# Antibody Fv design against a Harpellales Roadblock/LAMTOR2 domain-containing protein

Target sequence (residues cited without a prefix): MIQFEEEIDRLMSKPGVLGIIILSRMGSVIHTTYSDDETEKKAKTVRRLIAVAEEVSKLEDDTNDTQFIRIKTKTYELLVCPSEEYVLVTYQSQEAKNKN

Starting Fv (heavy chain H: and light chain L:, each numbered sequentially): VH: EVQLQESGPSLVKPSQTLSLTCSVTGDSITSYTWSWIRKFPGNKLEYMGYISSDGDISYHPSLKSRISITRDTSKNQYYLQLNSVTTEDTATYYCARSSYSYWGQGTSVTVSS VL: DIVLTQSPATLSVTPGDSVSLSCRASQSVENILHWYQQKSHESPRLLIKYLHKRSSGIPSRFSGSGSGTDFTLSINSVETEDFGMYFCQQQYDPPYTFGGGTKLEIK

Predicted complex (target, then binder):
Amino acid sequence: MIQFEEEIDRLMSKPGVLGIIILSRMGSVIHTTYSDDETEKKAKTVRRLIAVAEEVSKLEDDTNDTQFIRIKTKTYELLVCPSEEYVLVTYQSQEAKNKN
Amino acid sequence: EVQLQESGPSLVKPSQTLSLTCSVTGDSITSYTWSWIRKFPGNKLEYMGYISSDGDISYHPSLKSRISITRDTSKNQYYLQLNSVTTEDTATYYCARSSYSYWGQGTSVTVSS
Amino acid sequence: DIVLTQSPATLSVTPGDSVSLSCRASQSVENILHWYQQKSHESPRLLIKYLHKRSSGIPSRFSGSGSGTDFTLSINSVETEDFGMYFCQQQYDPPYTFGGGTKLEIK
């Protein structure tokens, strides 16, 4: 079994990180920093987002896949980072405009 | 196994600089955010500041004019420097890996003439 | 700064009682609120992170609840090892801050 608690603690220690969800590649919730109710709502929308992003990524080549999704909203950012076995979902505060 | 250990003087005179070292084993200090926290007589905790994995620093505003947090990645250590101390800085000082994990044993520092 | 106000300051109980400790924030900290226990002569110990998640090795008699600005640590059937200080902490917005603490002591 992969030890997710240490990785979540590491990521949450970065300034500006508000919350994290780890999904399996099949979309099931492996770990979350949110309550069960909040996780259900967030994961549902993220699964739909990933599905649409995969459609976009595979439009011209069905062996292609989505490597990264970033959505900036007025109050937060959503980052979706698929890896080989898992999908990392991060909610973070707005970045500073001059960050490089 | 991750371990943190504070070291430094137990007695400092007013107006001097308090310097503490946190020695970390079992982790790389470039992999996490590391904090200094102190506990005053009367059981009040104060989060003094941190240094992040990327080297970004944040200080409590009340301390900003006289606090410095630095690190030496080759020694796997990070440091607290608090200038111009007064008796109000008498406390037990802790180093900690940010938020959930590991704390040092704490070092008692008295500021007295 | 986000101020965390803990109440009561002292709570005297008999082992076996169930208790609730309150922490109130001056503004929303969402769910980025953590609870620590500190026994005499020991370093703080993380009990609950992100409002409701027990840290590794923490007994199920400890639970966290609340939302936004109003938070509760519950201990069902207090054991003798549970006496000590309890602190809440927010890590939503720097500077990160602690509550003033609640002392849980034997009646």

All structures and binding outcomes here are computational predictions, and none has been measured.

## Step 1: H:D54L

H:D54L, in CDR-H2, weakened the modelled interaction. The aspartate had only grazed the target's K14, and with leucine the Fv could not be placed reliably on the target. Losing a negative charge near a lysine may have mattered, but such a faint contact explained little. The starting design remained the parent.

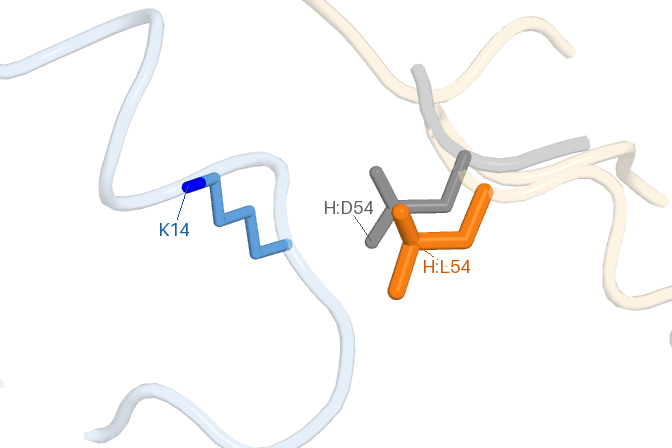
H:D54L beside the target's K14, with the old side chain in gray, the new one in orange and target residues in blue. Dashes in these pictures mark polar contacts in a single prediction; a bond that most other predictions lack is treated as absent in the text.

## Step 2: H:Y50G/L:Y50L

The modelled interaction became weaker with H:Y50G/L:Y50L, and the pair was dropped. In the parent, H:Y50 in CDR-H2 rested against P15, while L:Y50 in CDR-L2 lay against M12 and T33. The variant's binding mode was uncertain. Both mutations removed an aromatic ring from a largely nonpolar contact, a plausible cost that could not be assigned to either alone.

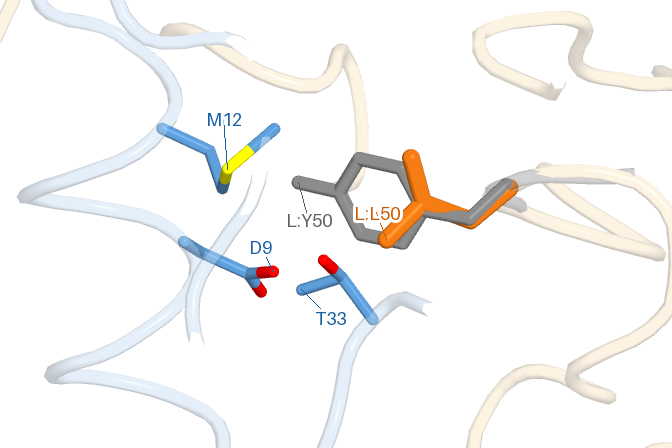
L:Y50L near the target's D9, M12 and T33, with the variant overlaid on the parent's pose.

## Step 3: H:Y32L

H:Y32L gave a weaker modelled interaction and was not kept. This CDR-H1 tyrosine had hydrogen-bonded to E6 and leaned on R10, both in a target helix. No dependable placement emerged for the variant. Leucine has neither a hydroxyl nor a broad, flat face, so it was probably a poor match for this charged surface.

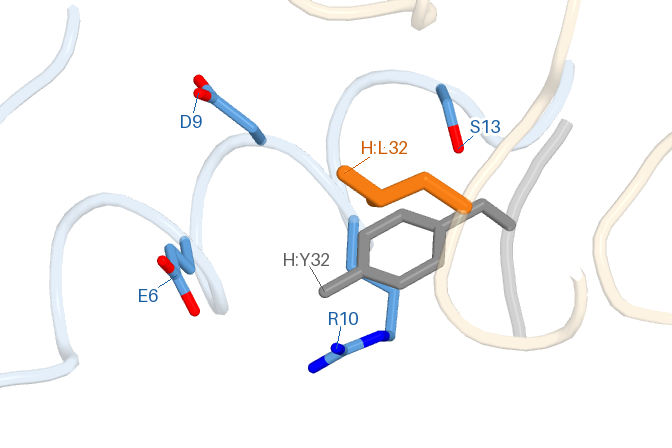
H:Y32L with the target's E6, D9, R10 and S13.

## Step 4: H:S99P

With H:S99P the modelled interaction grew much stronger, and the variant became the parent. The CDR-H3 serine had made no consistent contact, whereas proline nestled against D9 and S13. Around it, the H:S98 backbone gained a hydrogen bond to S13, H:Y32 reached S13, and H:S52 met P15, although H:T33 lost one hydrogen bond to S13. Proline restricts the backbone as well as adding a compact nonpolar surface, so it may have held the loop in a shape that fitted the helix.

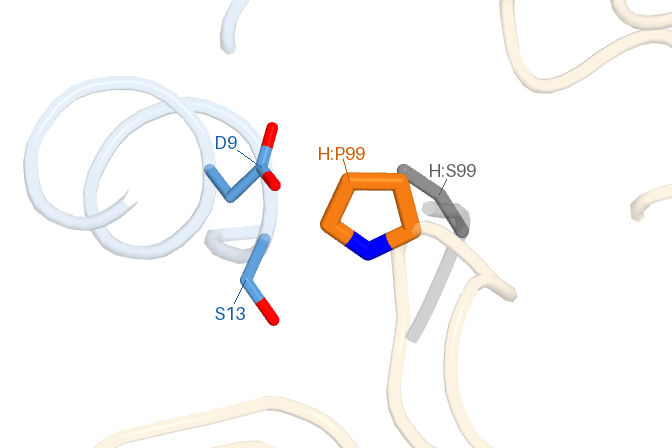
H:S99P next to the target's D9 and S13.

## Step 5: H:S31Q/L:K49N

H:S31Q/L:K49N left the modelled interaction weaker, so the parent stood. In CDR-H1, glutamine lay along R10 and hydrogen-bonded to it, where serine had only brushed it. However, the framework residue L:K49 had formed salt bridges with E5 and D9, and the shorter, neutral asparagine made no lasting contact. H:R97 also switched its salt bridge from E6 to D9, H:Y32 lost its bond to E6, and H:P99 reached M12. The losses along the acidic side of the helix seemed to outweigh the gains, though the mutations were not tested separately.

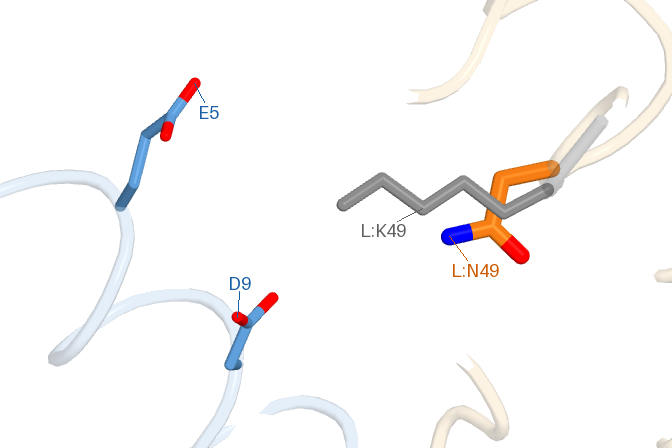
L:K49N near the target's E5 and D9.

## Step 6: H:S52D

H:S52D strengthened the modelled interaction and was carried forward. Serine and aspartate both sat against P15 at this CDR-H2 position, so the contacts did not account for the gain. A negative charge near K14 could have been favorable, but no salt bridge appeared in this model.

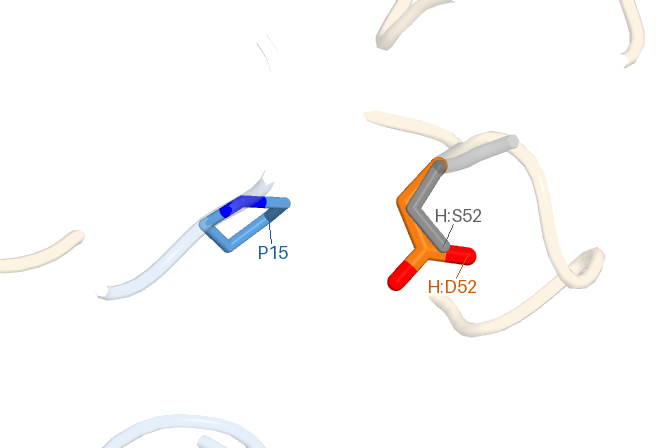
H:S52D beside the target's P15.

## Step 7: L:D93G/L:Y96F

The CDR-L3 pair L:D93G/L:Y96F made the modelled interaction weaker and was discarded. Position L:93 had no stable contact before or after, and phenylalanine lost the light touch that L:Y96 had on P15 and G16. H:D52 and H:D54 both gained salt bridges to K14, yet these did not rescue the design. Glycine may have loosened the loop, or the tyrosine hydroxyl may have had a supporting role; the contacts left this open.

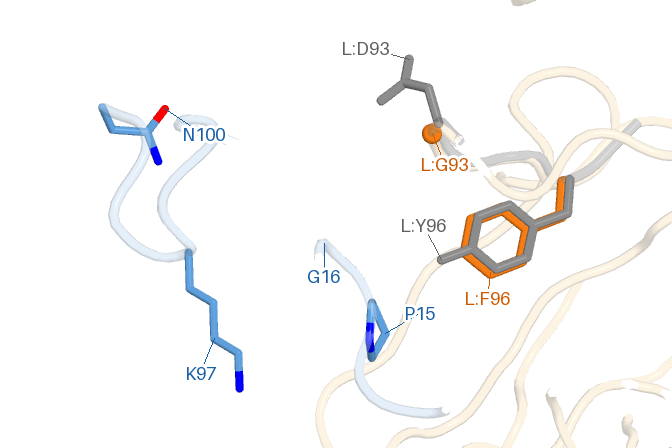
L:D93G/L:Y96F with the target's P15, G16, K97 and N100.

## Step 8: H:S31D/L:I32L

A stronger modelled interaction followed H:S31D/L:I32L, and both mutations entered the parent. H:D31 only skimmed R10, as serine had. In CDR-L1, leucine kept isoleucine's contact with L18 on a target strand, and L:H52 picked up a contact with S35. Attraction between the aspartate and R10, or a better hydrophobic fit at L18, could have contributed, but the nearly unchanged contacts singled out neither.

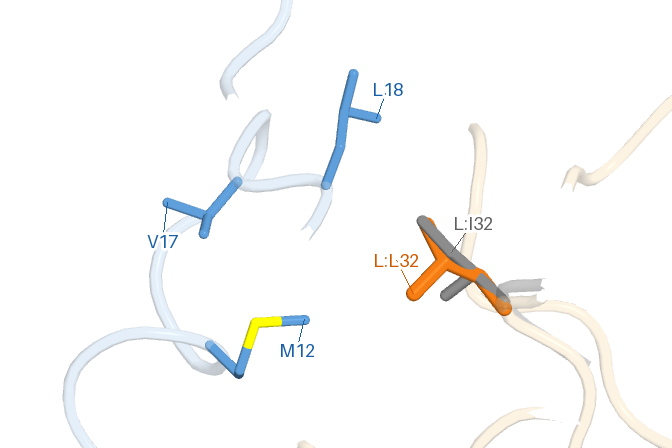
L:I32L near the target's M12, V17 and L18.

## Step 9: H:P99F

H:P99F weakened the modelled interaction sharply, and proline was retained. Phenylalanine touched the same residues as the parent's proline: D9, M12 and S13. However, both the H:S98 backbone bond to S13 and the H:Y32 contact with S13 disappeared. Since proline had now outperformed both serine and a large aromatic, its compact shape and backbone constraint probably mattered more than nonpolar area alone.

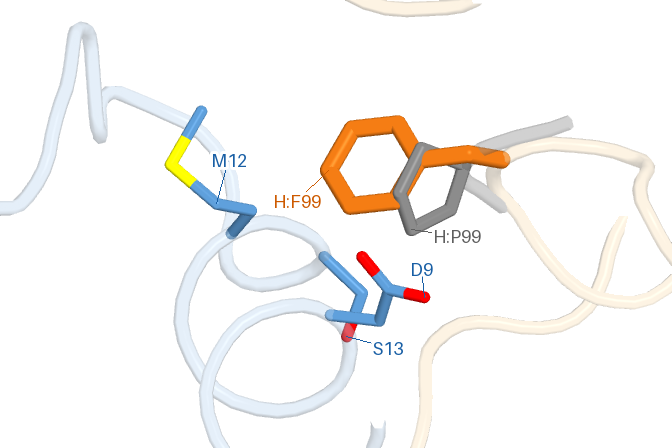
H:P99F against the target's D9, M12 and S13.

## Step 10: H:Y32L/H:Y50W

With H:Y32L/H:Y50W the modelled interaction was much weaker, and neither mutation was kept. Leucine still reached R10 but lost the tyrosine's hydrogen bond to E6 and its contact with S13. Tryptophan stayed on P15, while H:D52 lost touch with it. The backbones of H:T33 and H:S98 also gave up their bonds to S13. H:Y32L had been unfavorable alone in step 3, so it likely contributed here, and the tryptophan's share was unclear.

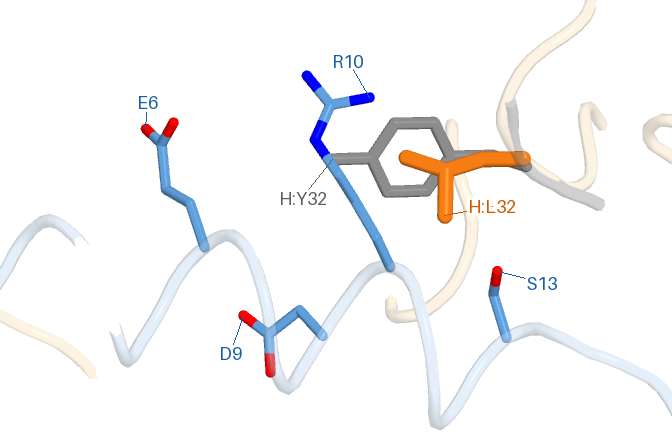
H:Y32L with the target's E6, D9, R10 and S13.

## Step 11: H:T33I

H:T33I caused a large drop in the strength of the modelled interaction and was rejected. The CDR-H1 threonine had hydrogen-bonded to S13, with the backbones of both partners involved. Isoleucine made only packing contacts with S13 and P15, while H:Y32 came away from S13 and H:Y50 from P15. A bond from H:Y102 to E6 did not compensate. The site appeared to need a small polar residue that could approach the end of the helix closely.

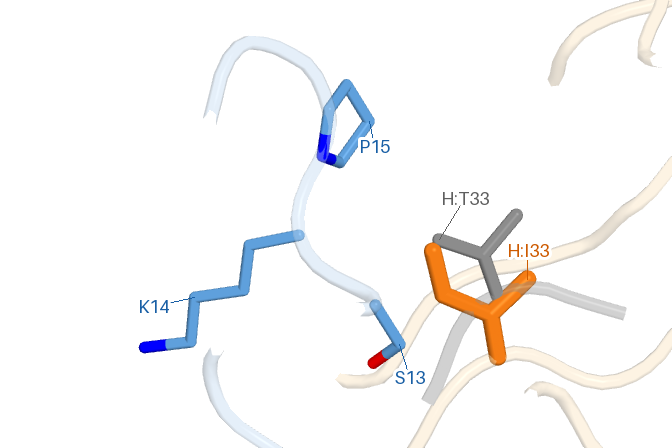
H:T33I beside the target's S13, K14 and P15.

## Step 12: H:Y50E

The modelled interaction was far weaker after H:Y50E, leaving the parent unchanged. Tyrosine had covered P15, but glutamate found no steady partner. H:Y32 left S13, and H:T33 traded its backbone bond to S13 for a different hydrogen bond to that residue. H:S53 gained a bond to K14, to little apparent effect. Proline rings stack well against aromatic faces, and a flexible, charged side chain was probably a poor substitute.

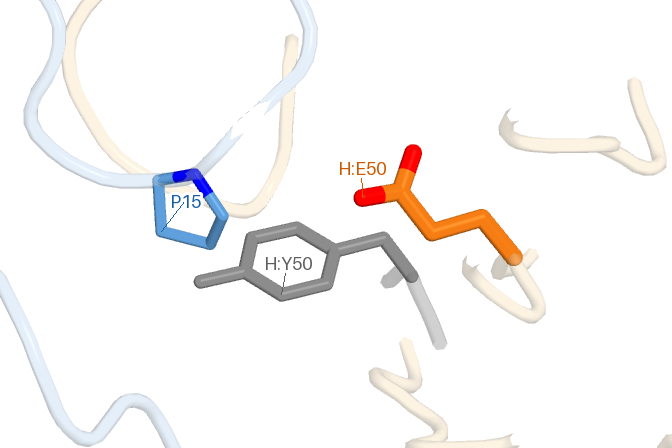
H:Y50E near the target's P15.

## Step 13: H:R97Y/L:Y96S

H:R97Y/L:Y96S produced a much weaker modelled interaction and was set aside. In CDR-H3, arginine's salt bridge to E6 vanished, and tyrosine made no consistent contact. Position L:96 went from brushing P15 to brushing the target's N100. The Fv shifted on the target, with H:Y32 losing E6 and S13 while L:H52 gained contacts with Y34. Removing the charge pair was a plausible cause, although shrinking L:Y96 could also have unsettled the complex.

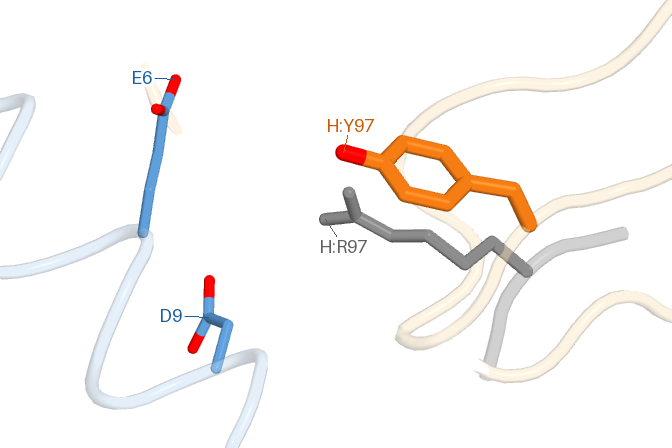
H:R97Y near the target's E6 and D9.

## Step 14: L:H52F

L:H52F left the modelled interaction essentially unchanged and was not adopted. The CDR-L2 histidine had lain against S35, and phenylalanine touched both Y34 and S35. This target loop seemed to accept either ring, with no clear reward for the extra nonpolar contact.

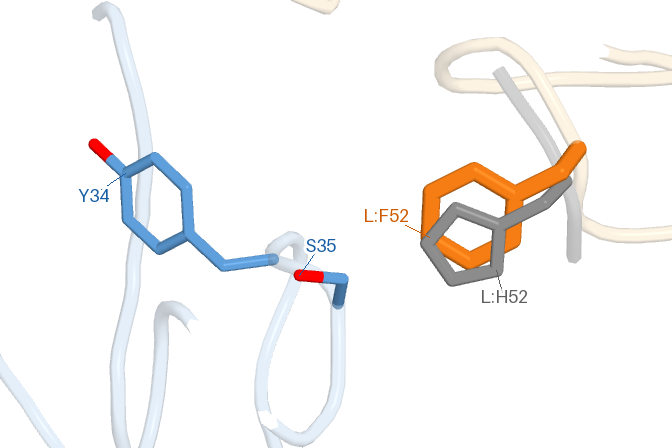
L:H52F beside the target's Y34 and S35.

## Step 15: H:D31N/H:Y32W

H:D31N/H:Y32W made little difference to the modelled interaction, so the parent was kept. Asparagine grazed R10, as aspartate had. Tryptophan lost the hydrogen bond to E6 but spread across E6, D9, R10 and S13. Elsewhere, H:D52 formed a salt bridge with K14, and L:N31 and L:H52 gained contacts with Y34. Unlike leucine, a broad aromatic appeared tolerable at H:32, perhaps because added packing offset the lost bond, though the two mutations could have masked each other.

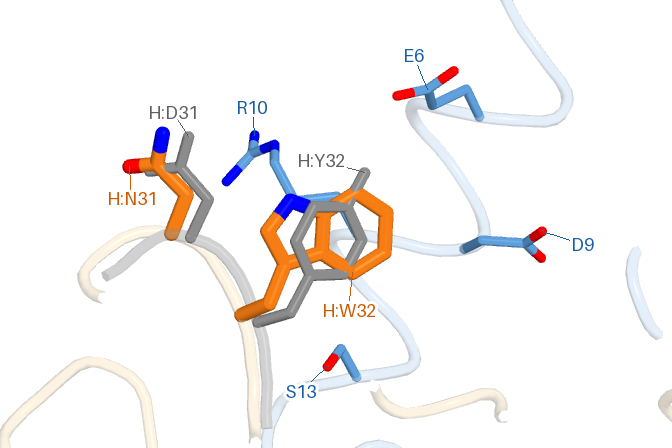
H:D31N/H:Y32W with the target's E6, D9, R10 and S13.

## Final design

The best design was the step 8 variant, carrying H:S31D/H:S52D/H:S99P/L:I32L. Its modelled interaction was much stronger than that of the starting Fv, and its interface was predicted with confidence.

Final sequence: VH: EVQLQESGPSLVKPSQTLSLTCSVTGDSITDYTWSWIRKFPGNKLEYMGYIDSDGDISYHPSLKSRISITRDTSKNQYYLQLNSVTTEDTATYYCARSPYSYWGQGTSVTVSS VL: DIVLTQSPATLSVTPGDSVSLSCRASQSVENLLHWYQQKSHESPRLLIKYLHKRSSGIPSRFSGSGSGTDFTLSINSVETEDFGMYFCQQQYDPPYTFGGGTKLEIK

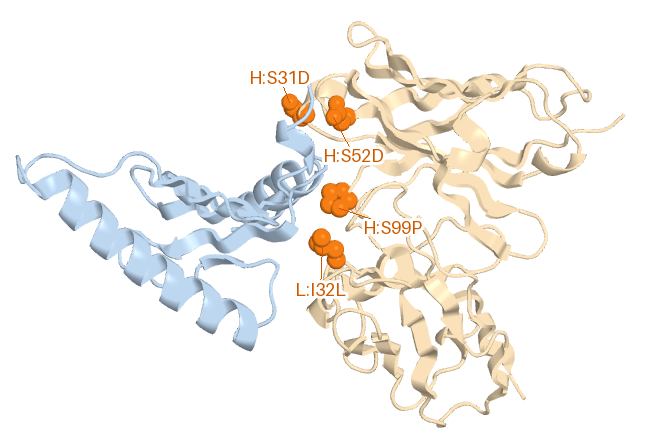
The final complex, with the target in pale blue, the Fv in pale orange and side chains that differ from the start as orange spheres.

## What the predictions favored

The predictions favored a close fit to the target helix from E6 to S13 and the loop at P15. Proline at H:99 gave the largest gain, covering D9, M12 and S13, while a small polar H:T33 and the H:S98 backbone hydrogen-bonded to S13. The helix's acidic residues suited positive or hydrogen-bonding partners: H:R97 and H:Y32 at E6, and H:Y100 and H:S101 at D9. P15 favored the tyrosine ring of H:Y50, with aspartate preferred over serine at neighboring H:52.

The light chain supplied mostly nonpolar cover, with L:L32 and L:Y92 on L18 and L:Y50 on M12 and T33. Position L:52 tolerated histidine or phenylalanine.

The models argued against phenylalanine at H:99, isoleucine at H:33, glutamate at H:50, and leucine at H:32 or H:54. Removing the positive charge at H:97 or L:49 also looked risky, though each was tried only in a pair. New contacts at the edges did not make up for a disturbed fit around E6, S13 and P15.